# Residue swaps in a minibinder against a Deinococcus helix-hairpin-helix protein

The target is a helix-hairpin-helix domain-containing protein from Deinococcus.

Target sequence: MDVTKKSLVGALKTTADLLDLLGVGDDPFRAQAFRSAARSLEGVQDEVDVLAGRAFAGIPKVGKAIAADLLEYVRTGVFGPLEDAASLIPAGVLSLFRVRGLGPKKIRALWDAGIDSLEGLREACRDGRVAGLKGFGAKSAASFLEAVEFALGAQERQHLSTAHEVAEGLCRVLDGLEPQVSGDVRRGLDTVRVARVTVTATPEGVQERLAGVVEGLEPVEK

Starting binder: EEEEEKEELRKIAQLLLKLIEKYLRKAFLKALVNSNDDDDDDDDDDDFYKGLSAFGFSSPYLSLTYSEPNGTVEIEIVFSNNGKPPTFYFR

Predicted starting complex, target first:
């Protein structure tokens, strides 16, 4: 898993945005700490593997805790503070960050108004609810409607890479059982919404392979 | 007999759904992270929408079939963004 410097900065900025969405809590300066670290990291010329070799030491505004989180991110692909913040936010609300023009403040206002998904935002833009919200006007609602429809349309057009990514992950987990991938092939269309993986194994063999991979799973009793 | 095989397949389906949710969540967060480095250069909108379409929070269907004569398990995953709850199909 190769983590780029752009991805390190993005992880810090996204964490700050999610913390702002969640609100202040007990630590009103935490989001700013991540933003300051991101700004400082943008100014560093060293490559990621050099920075990781120093455990991100010696970077202004990057304290001990953030440095440890960045090192873990390089090692595992998981940025702990981002995962923690995201776990407190409904998935549909997280998806609203992908709508151009929406930041934490506006997403908070939408969430407080009961708009918690791309589909819900589309409906609220169409029926005038967004235009009636404080800080939104009719022009803003039309702009967000275009952005959310684009996001939903692109989602439908790009299912192919999603299906392949999941199928490849399953094949890696099921290696040794002769996994074979077949996909949904729609004549005249570029979309694939179905992934198929066939393995040469019994159900017990499949479960044994899966048993140590997903934490909290219960194996089939023998 | 037949009920024992269905129960075993149901447990496998639950393991697979947890694994699939983990991959989809990871892909979604990765796409979200990658789009947040915006310098007015057009970030790759395709990468953003790939992550959004994979945001792991849609409810895929999972179908498992065991073929005893062939000695194979077929895993079929259907991706849907229409908000339906996860379901298991046994065939």
């Amino acid at each position: 898993m190769d983590v780029t410097k752009k991805s390190l900065v993005g992880a810090l900025k996204t964490t700050a945005d999610l913390l702002d969405l969640l609100g202040v809590g007990d630590d009103p300066f935490r989001a700013q700490a991540f933003r300051s670290a991101a700004r400082s990291l943008e100014g560093v010329q060293d490559e990621v593997d050099v920075l990781a070799g120093r455990a991100f030491a010696g970077i202004p505004k990057v304290g001990k805790a953030i440095a440890a989180d960045l090192l873990e991110y390089v090692r595992t692909g998981v940025f702990g503070p981002l995962e923690d913040a995201a776990s407190l936010i409904p998935a549909g609300v997280l998806s609203l960050f992908r709508v151009r023009g929406l930041g934490p403040k506006k997403i908070r206002a939408l969430w407080d108004a009961g708009i918690d998904s791309l589909e819900g935002l589309r409906e609220a833009c169409r029926d005038g609810r967004v235009a009636g919200l404080k800080g939104f006007g009719a022009k803003s609602a039309a702009s967000f409607l275009e952005a959310v429809e684009f996001a939903l349309g692109a989602q439908e057009r790009q299912h192919l890479s999603t299906a392949h990514e999941v199928a490849e992950g399953l094949c890696r987990v099921l290696d040794g059982l002769e996994p074979q991938v077949s996909g949904d092939v729609r004549r005249g269309l570029d979309t694939v919404r179905v992934a198929r993986v066939t393995v040469t194994a019994t159900p017990e063999g499949v479960q044994e392979r899966l048993a140590g991979v997903v934490e909290g799973l219960e194996p089939v009793e023998k | 007999e037949e009920e024992e095989e269905k129960e075993e397949l149901r447990k496998i389906a639950q393991l697979l759904l947890k694994l699939i949710e983990k991959y989809l969540r990871k892909a979604f967060l990765k796409a979200l992270v990658n789009s947040n480095d915006d310098d007015d250069d057009d970030d790759d909108d395709d990468d953003f929408y790939k992550g959004l379409s994979a945001f792991g929070f849609s409810s895929p269907y999972l179908s498992l079939t065991y073929s005893e004569p062939n000695g194979t398990v077929e895993i079929e995953i259907v991706f849907s963004n229409n908000g339906k709850p996860p379901t298991f199909y046994f065939r």

All structures and binding outcomes here are computed, and none is measured.

## Step 1: E8R, L24Y, E74P

In the starting binder, helix residue E8 rests on target P203 and the like-charged E204, helix residue L24 on target V166, and strand residue E74 on target R196. The predicted outcome of the three swaps is a decline in binding. No reliable pose emerges. Proline may distort the strand that pairs with the target, but its effect is not isolated.

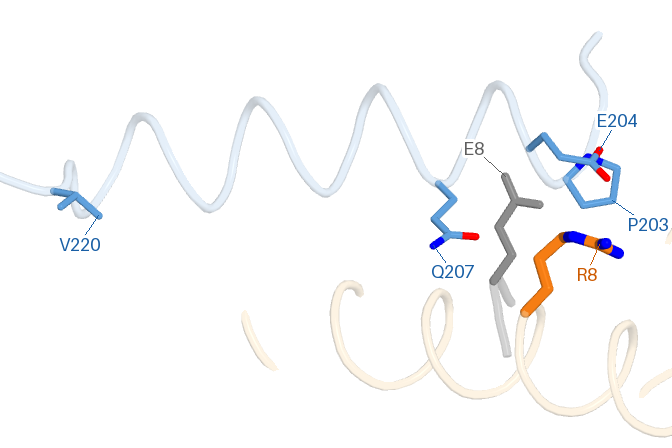
E8R near target P203, E204 and Q207, with the old side chain gray, the new one orange and target residues blue. Only one of the repeated predictions is pictured each time, with dashes for its possible hydrogen bonds; the text counts only contacts that most of the models share.

## Step 2: E8Y, D43I, Y66W

Binder E8 and strand residue Y66 both touch target P203, with Y66 also reaching target T202, while loop residue D43 has no stable partner. These swaps probably cost affinity, by the prediction. The binder cannot be placed with confidence, perhaps because larger rings crowd the area around target P203.

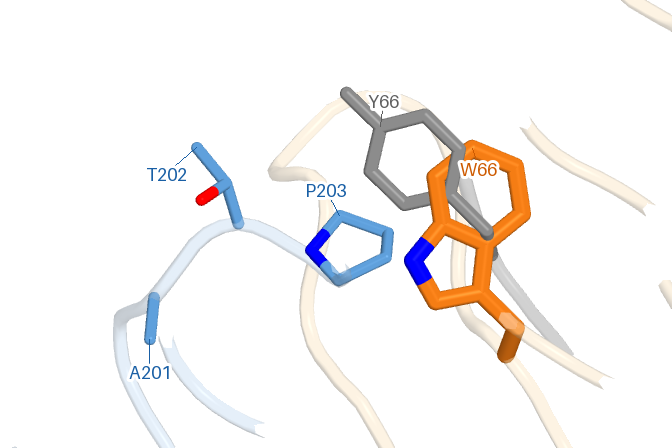
Y66W beside target A201, T202 and P203.

## Step 3: V33A, V73G, N81D

Binder helix residue V33 lies against target S7, G10 and A11. Binder V73 pairs its backbone with target V199 and rests on target P203 and V206, while loop residue N81 grazes target E119, Q155 and H159. Following the swaps, the binder is predicted to bind more weakly. Its pose is uncertain. Trimming both valines plausibly removes nonpolar packing at separate sites.

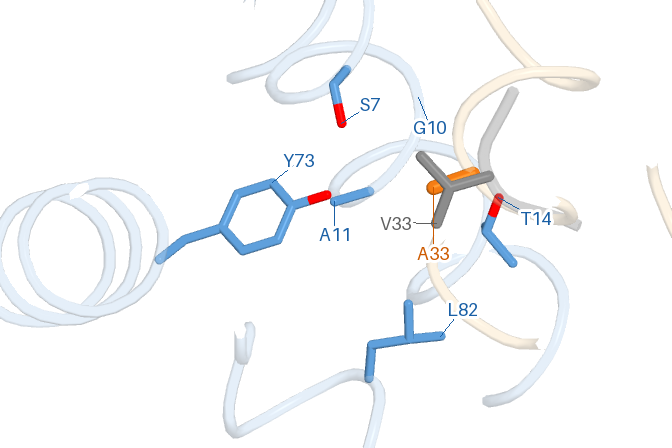
V33A with target S7, G10, A11 and T14.

## Step 4: L15Q, N36E, V73T

Binder V73 changes again, alongside helix residues L15, which contacts target Q207, L210 and L217, and N36, which hydrogen-bonds to target T14 and D17. According to the prediction, the swaps make the binder worse at holding the target. No dependable pose results. Possible causes are an acid placed beside target D17 and polar groups entering nonpolar contacts.

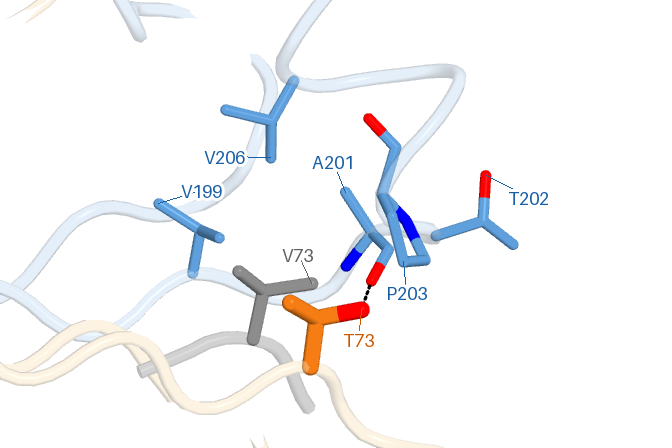
V73T among target V199, P203 and V206.

## Step 5: A54G

Binder A54 sits in a loop and only brushes target T162. The predicted effect on binding, judged against the running best (still the starting design), is an improvement, and A54G is carried forward.

The pose shifts, and the G54 backbone hydrogen-bonds to target H159. Binder Y49 gains contact with target F97, binder F79 with target Q158, and the backbone of binder F55 with target R98. Binder D37 also leaves the like-charged target E42. Glycine's flexibility may let the loop settle in a shape that alanine disfavors.

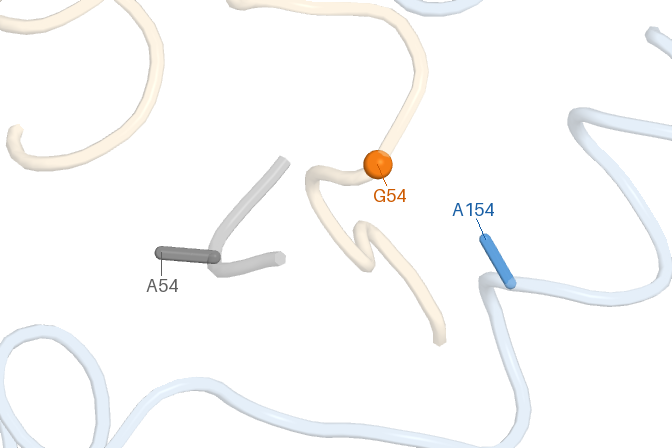
A54G near target A154, with the old binder overlaid on the new pose.

## Step 6: K84D

Binder loop residue K84 has no lasting contact with the target. For this charge reversal, the computed binding verdict is unfavorable. D84 likewise finds no partner. Elsewhere, binder E74 gains a salt bridge to target R196, and binder F79 loses target Q158. The contacts do not clearly explain the decline.

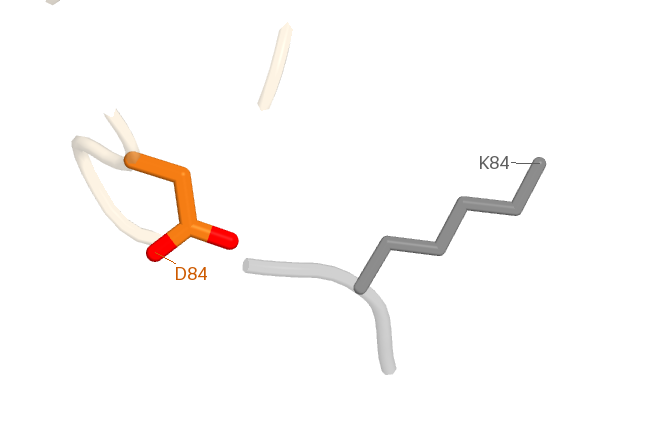
K84D, with the old binder overlaid on the new pose and no target residue near enough to draw.

## Step 7: N82K

Binder loop residue N82, lightly touching target E156, becomes lysine. The predicted outcome for binding is a decline. K82 merely skims target D190. Binder E8 and F48 gain contacts, but binder Y23 loses target V166 and binder F79 loses target Q158. These indirect losses may outweigh the gains.

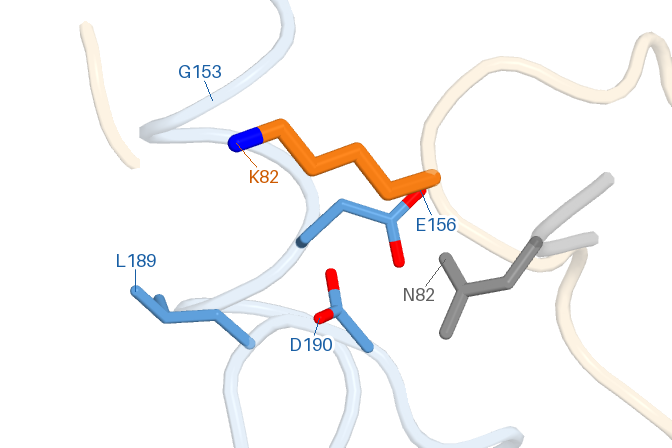
N82K near target E156 and D190, with the old binder overlaid on the new pose.

## Step 8: E8D, V33Y, D46I

In the running best, binder E8 lies against target E204, V33 covers target G10 and A11, and D46, in the second helix, grazes target L102 and K106. The prediction reads as a probable large loss in affinity. No trustworthy pose remains. Tyrosine may be too bulky for the close approach to the target helix, although either other swap could contribute.

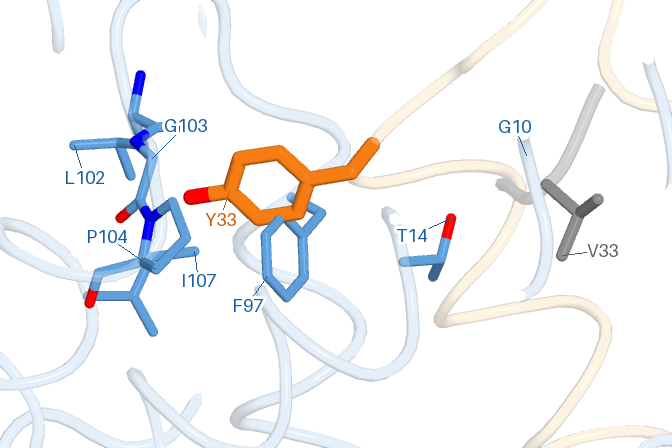
V33Y overlaid on the earlier design's pose, near target G10, T14, F97 and L102.

## Step 9: F48W, F57N, V73W

Binder F48, in the second helix, has no steady partner. Loop residue F57 lies on target A91, L94 and S95, and strand residue V73 on target P203 and V206. Following the swaps, the binder is expected to bind far more weakly. Its placement is unresolved. Tryptophan may overfill the valine's site and disturb the strand pairing.

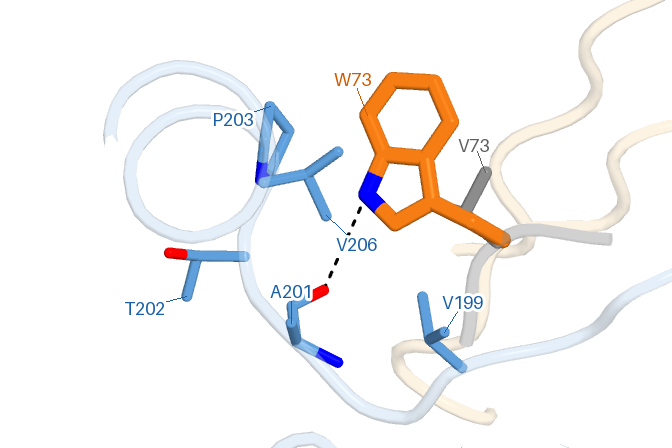
V73W among target V199, P203 and V206.

## Step 10: L32S

Binder L32, late in the first helix, nestles against target T14 and F97. According to the prediction, L32S makes the binder far worse at holding the target.

The pose shifts, leaving S32 in marginal contact with target S7. Binder F28, L29 and V33 lose target L94, A86 and G10, respectively, while binder F48 moves onto target G10 and A11. Because the swap stands alone, it suggests that leucine's nonpolar bulk anchors this end of the helix.

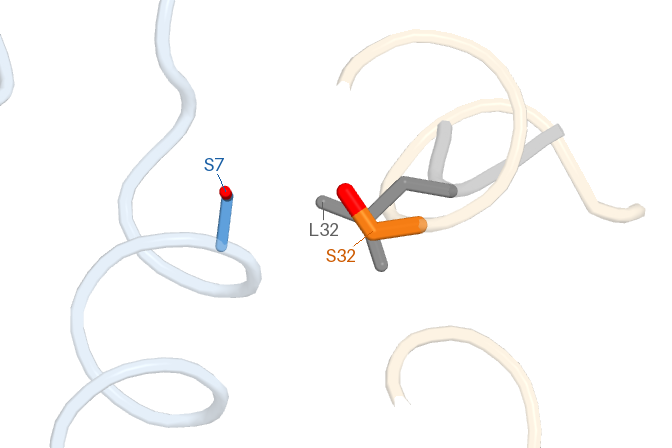
L32S near target S7, with the old binder overlaid on the new pose.

## Step 11: K22S, R25K, L52F

Binder helix residues K22 and R25 touch target L217 and L94, respectively, and loop residue L52 touches target F97. The predicted effect on binding, judged against the running best, is roughly neutral, and the swaps are not kept.

S22 largely lets go of target L217. K25 retains target L94 and hydrogen-bonds to the backbone of target A86, while F52 covers target F97 and R98. The latter two swaps preserve charge and nonpolar character, so small gains and losses may cancel.

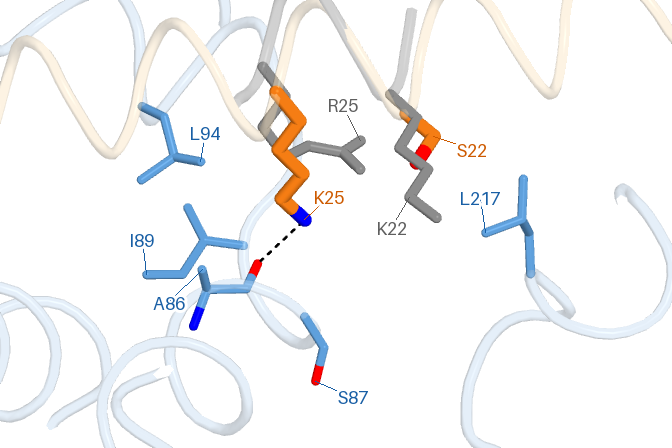
R25K and K22S with target A86, L94 and L217.

## Step 12: L24N, F48M, F79W

Binder L24 contacts target V166, F48 lacks a stable contact, and strand residue F79 sits among target Q158, A163, V192 and A195. For these swaps, the modelled binding verdict is unfavorable.

N24 disengages, M48 reaches target G101, and W79 keeps the backbone pairing with target R193 while resting on target A163, V166 and A195. Binder D47 also approaches the like-charged target D17. That repulsion and the lost leucine contact are both plausible costs.

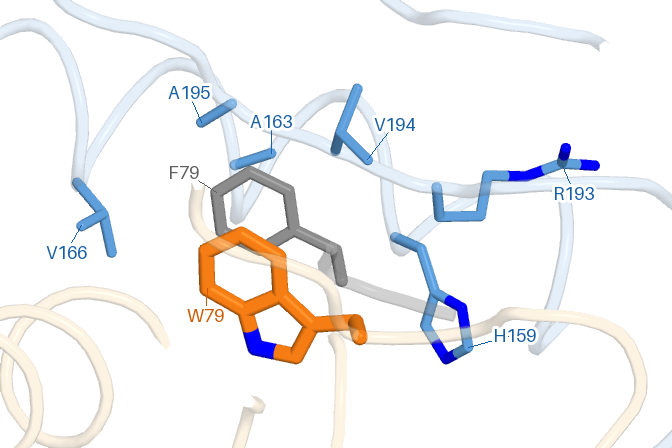
F79W near target A163, V166, R193 and A195, with the old binder overlaid on the new pose.

## Step 13: E74Q

Binder strand residue E74, only loosely touching target R196, V197 and T198 in the running best, becomes glutamine. The predicted outcome for binding is a large decline. No confident placement is found. Glutamine keeps the size but removes the charge, so attraction to target R196 may matter, although such light contacts do not explain so large a drop.

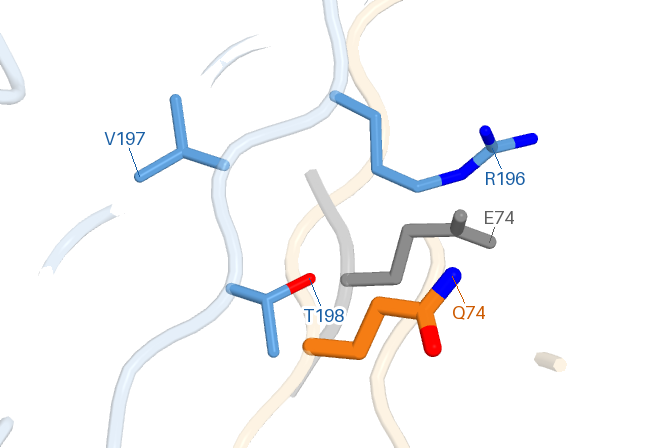
E74Q beside target R196, V197 and T198.

## Step 14: L52E, F57V, V73I

Binder L52 leans on target F97, F57 on target A91, L94 and S95, and V73 on target P203 and V206. The likely result is a large loss in computed affinity. The pose is again indeterminate. Burying glutamate against an aromatic ring could be costly, and even isoleucine may fit the valine's site poorly, but the effects cannot be separated.

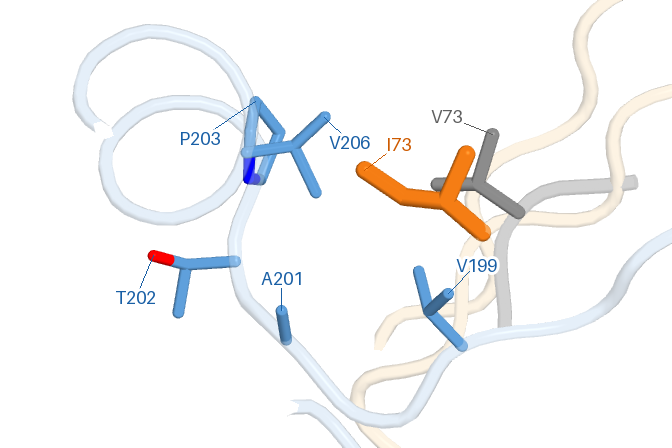
V73I among target V199, P203 and V206.

## Step 15: L15A, A27R, F57Q

On the binder's first helix, L15 contacts target L210, A211 and V214, and A27 contacts target T162. Binder F57 still lies on target A91, L94 and S95. Following the swaps, the binder is predicted to bind far more strongly, and all three are kept.

In a shifted pose, R27 hydrogen-bonds to target T162 and forms a salt bridge with target E165. Q57 rests on target E119, and A15 scarcely reaches target L210. Binder L19 and I20 settle onto target L217, while binder E8 escapes the charge of target E204. Arginine's polar bonds are an appealing explanation, and the smaller alanine may let the helix reseat, but no single swap can be credited.

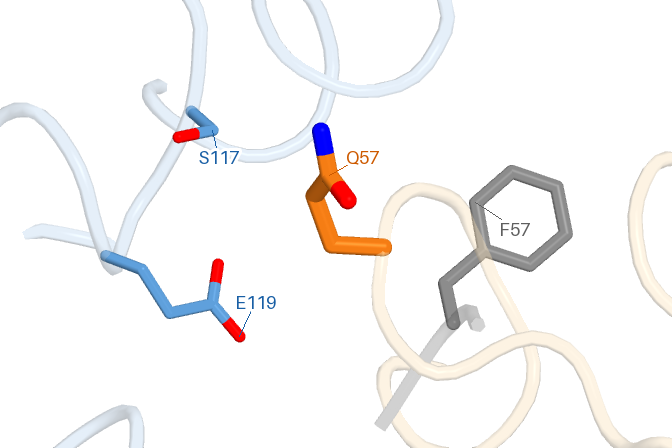
F57Q near target S117 and E119, with the old binder overlaid on the new pose.

## The final design and what the predictions favor

The best design overall carries L15A, A27R, A54G and F57Q, and its predicted binding is far better than that of the start.

Final sequence: EEEEEKEELRKIAQALLKLIEKYLRKRFLKALVNSNDDDDDDDDDDDFYKGLSGFGQSSPYLSLTYSEPNGTVEIEIVFSNNGKPPTFYFR

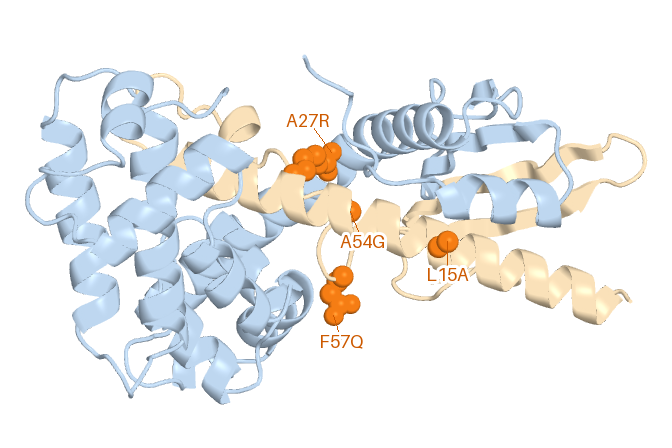
The final complex, with the target pale blue, the binder pale orange and side chains that differ from the start as orange spheres.

The predictions favor a binder strand, spanning positions 71 to 79, whose backbone pairs with the target from A201 back to R193. In the final model, binder V73, I77 and F79 supply nonpolar packing, while E74 and E76 form salt bridges with target R196. An acid is preferred at binder position 74. Valine is the safest choice at 73, although its replacements all come with other swaps.

Along the long helix, the favored design sets nonpolar I12, L19, I20, L24, F28, L32 and V33 against the target, with the most direct evidence for L32. Polar residues complement them: binder R27 meets target T162 and E165, and binder N36 meets target T14 and D17. In the binder loop that follows the second helix, glycine is favored at 54, and leucine or phenylalanine appears acceptable at 52. Binder positions 15 and 57 need not be large and nonpolar, at least alongside R27.

The predictions argue against serine at binder position 32, glutamine at 74, lysine at 82 and aspartate at 84. More tentatively, they discourage proline in the pairing strand, extra bulk at 33 or 73, and acids facing target D17 or F97.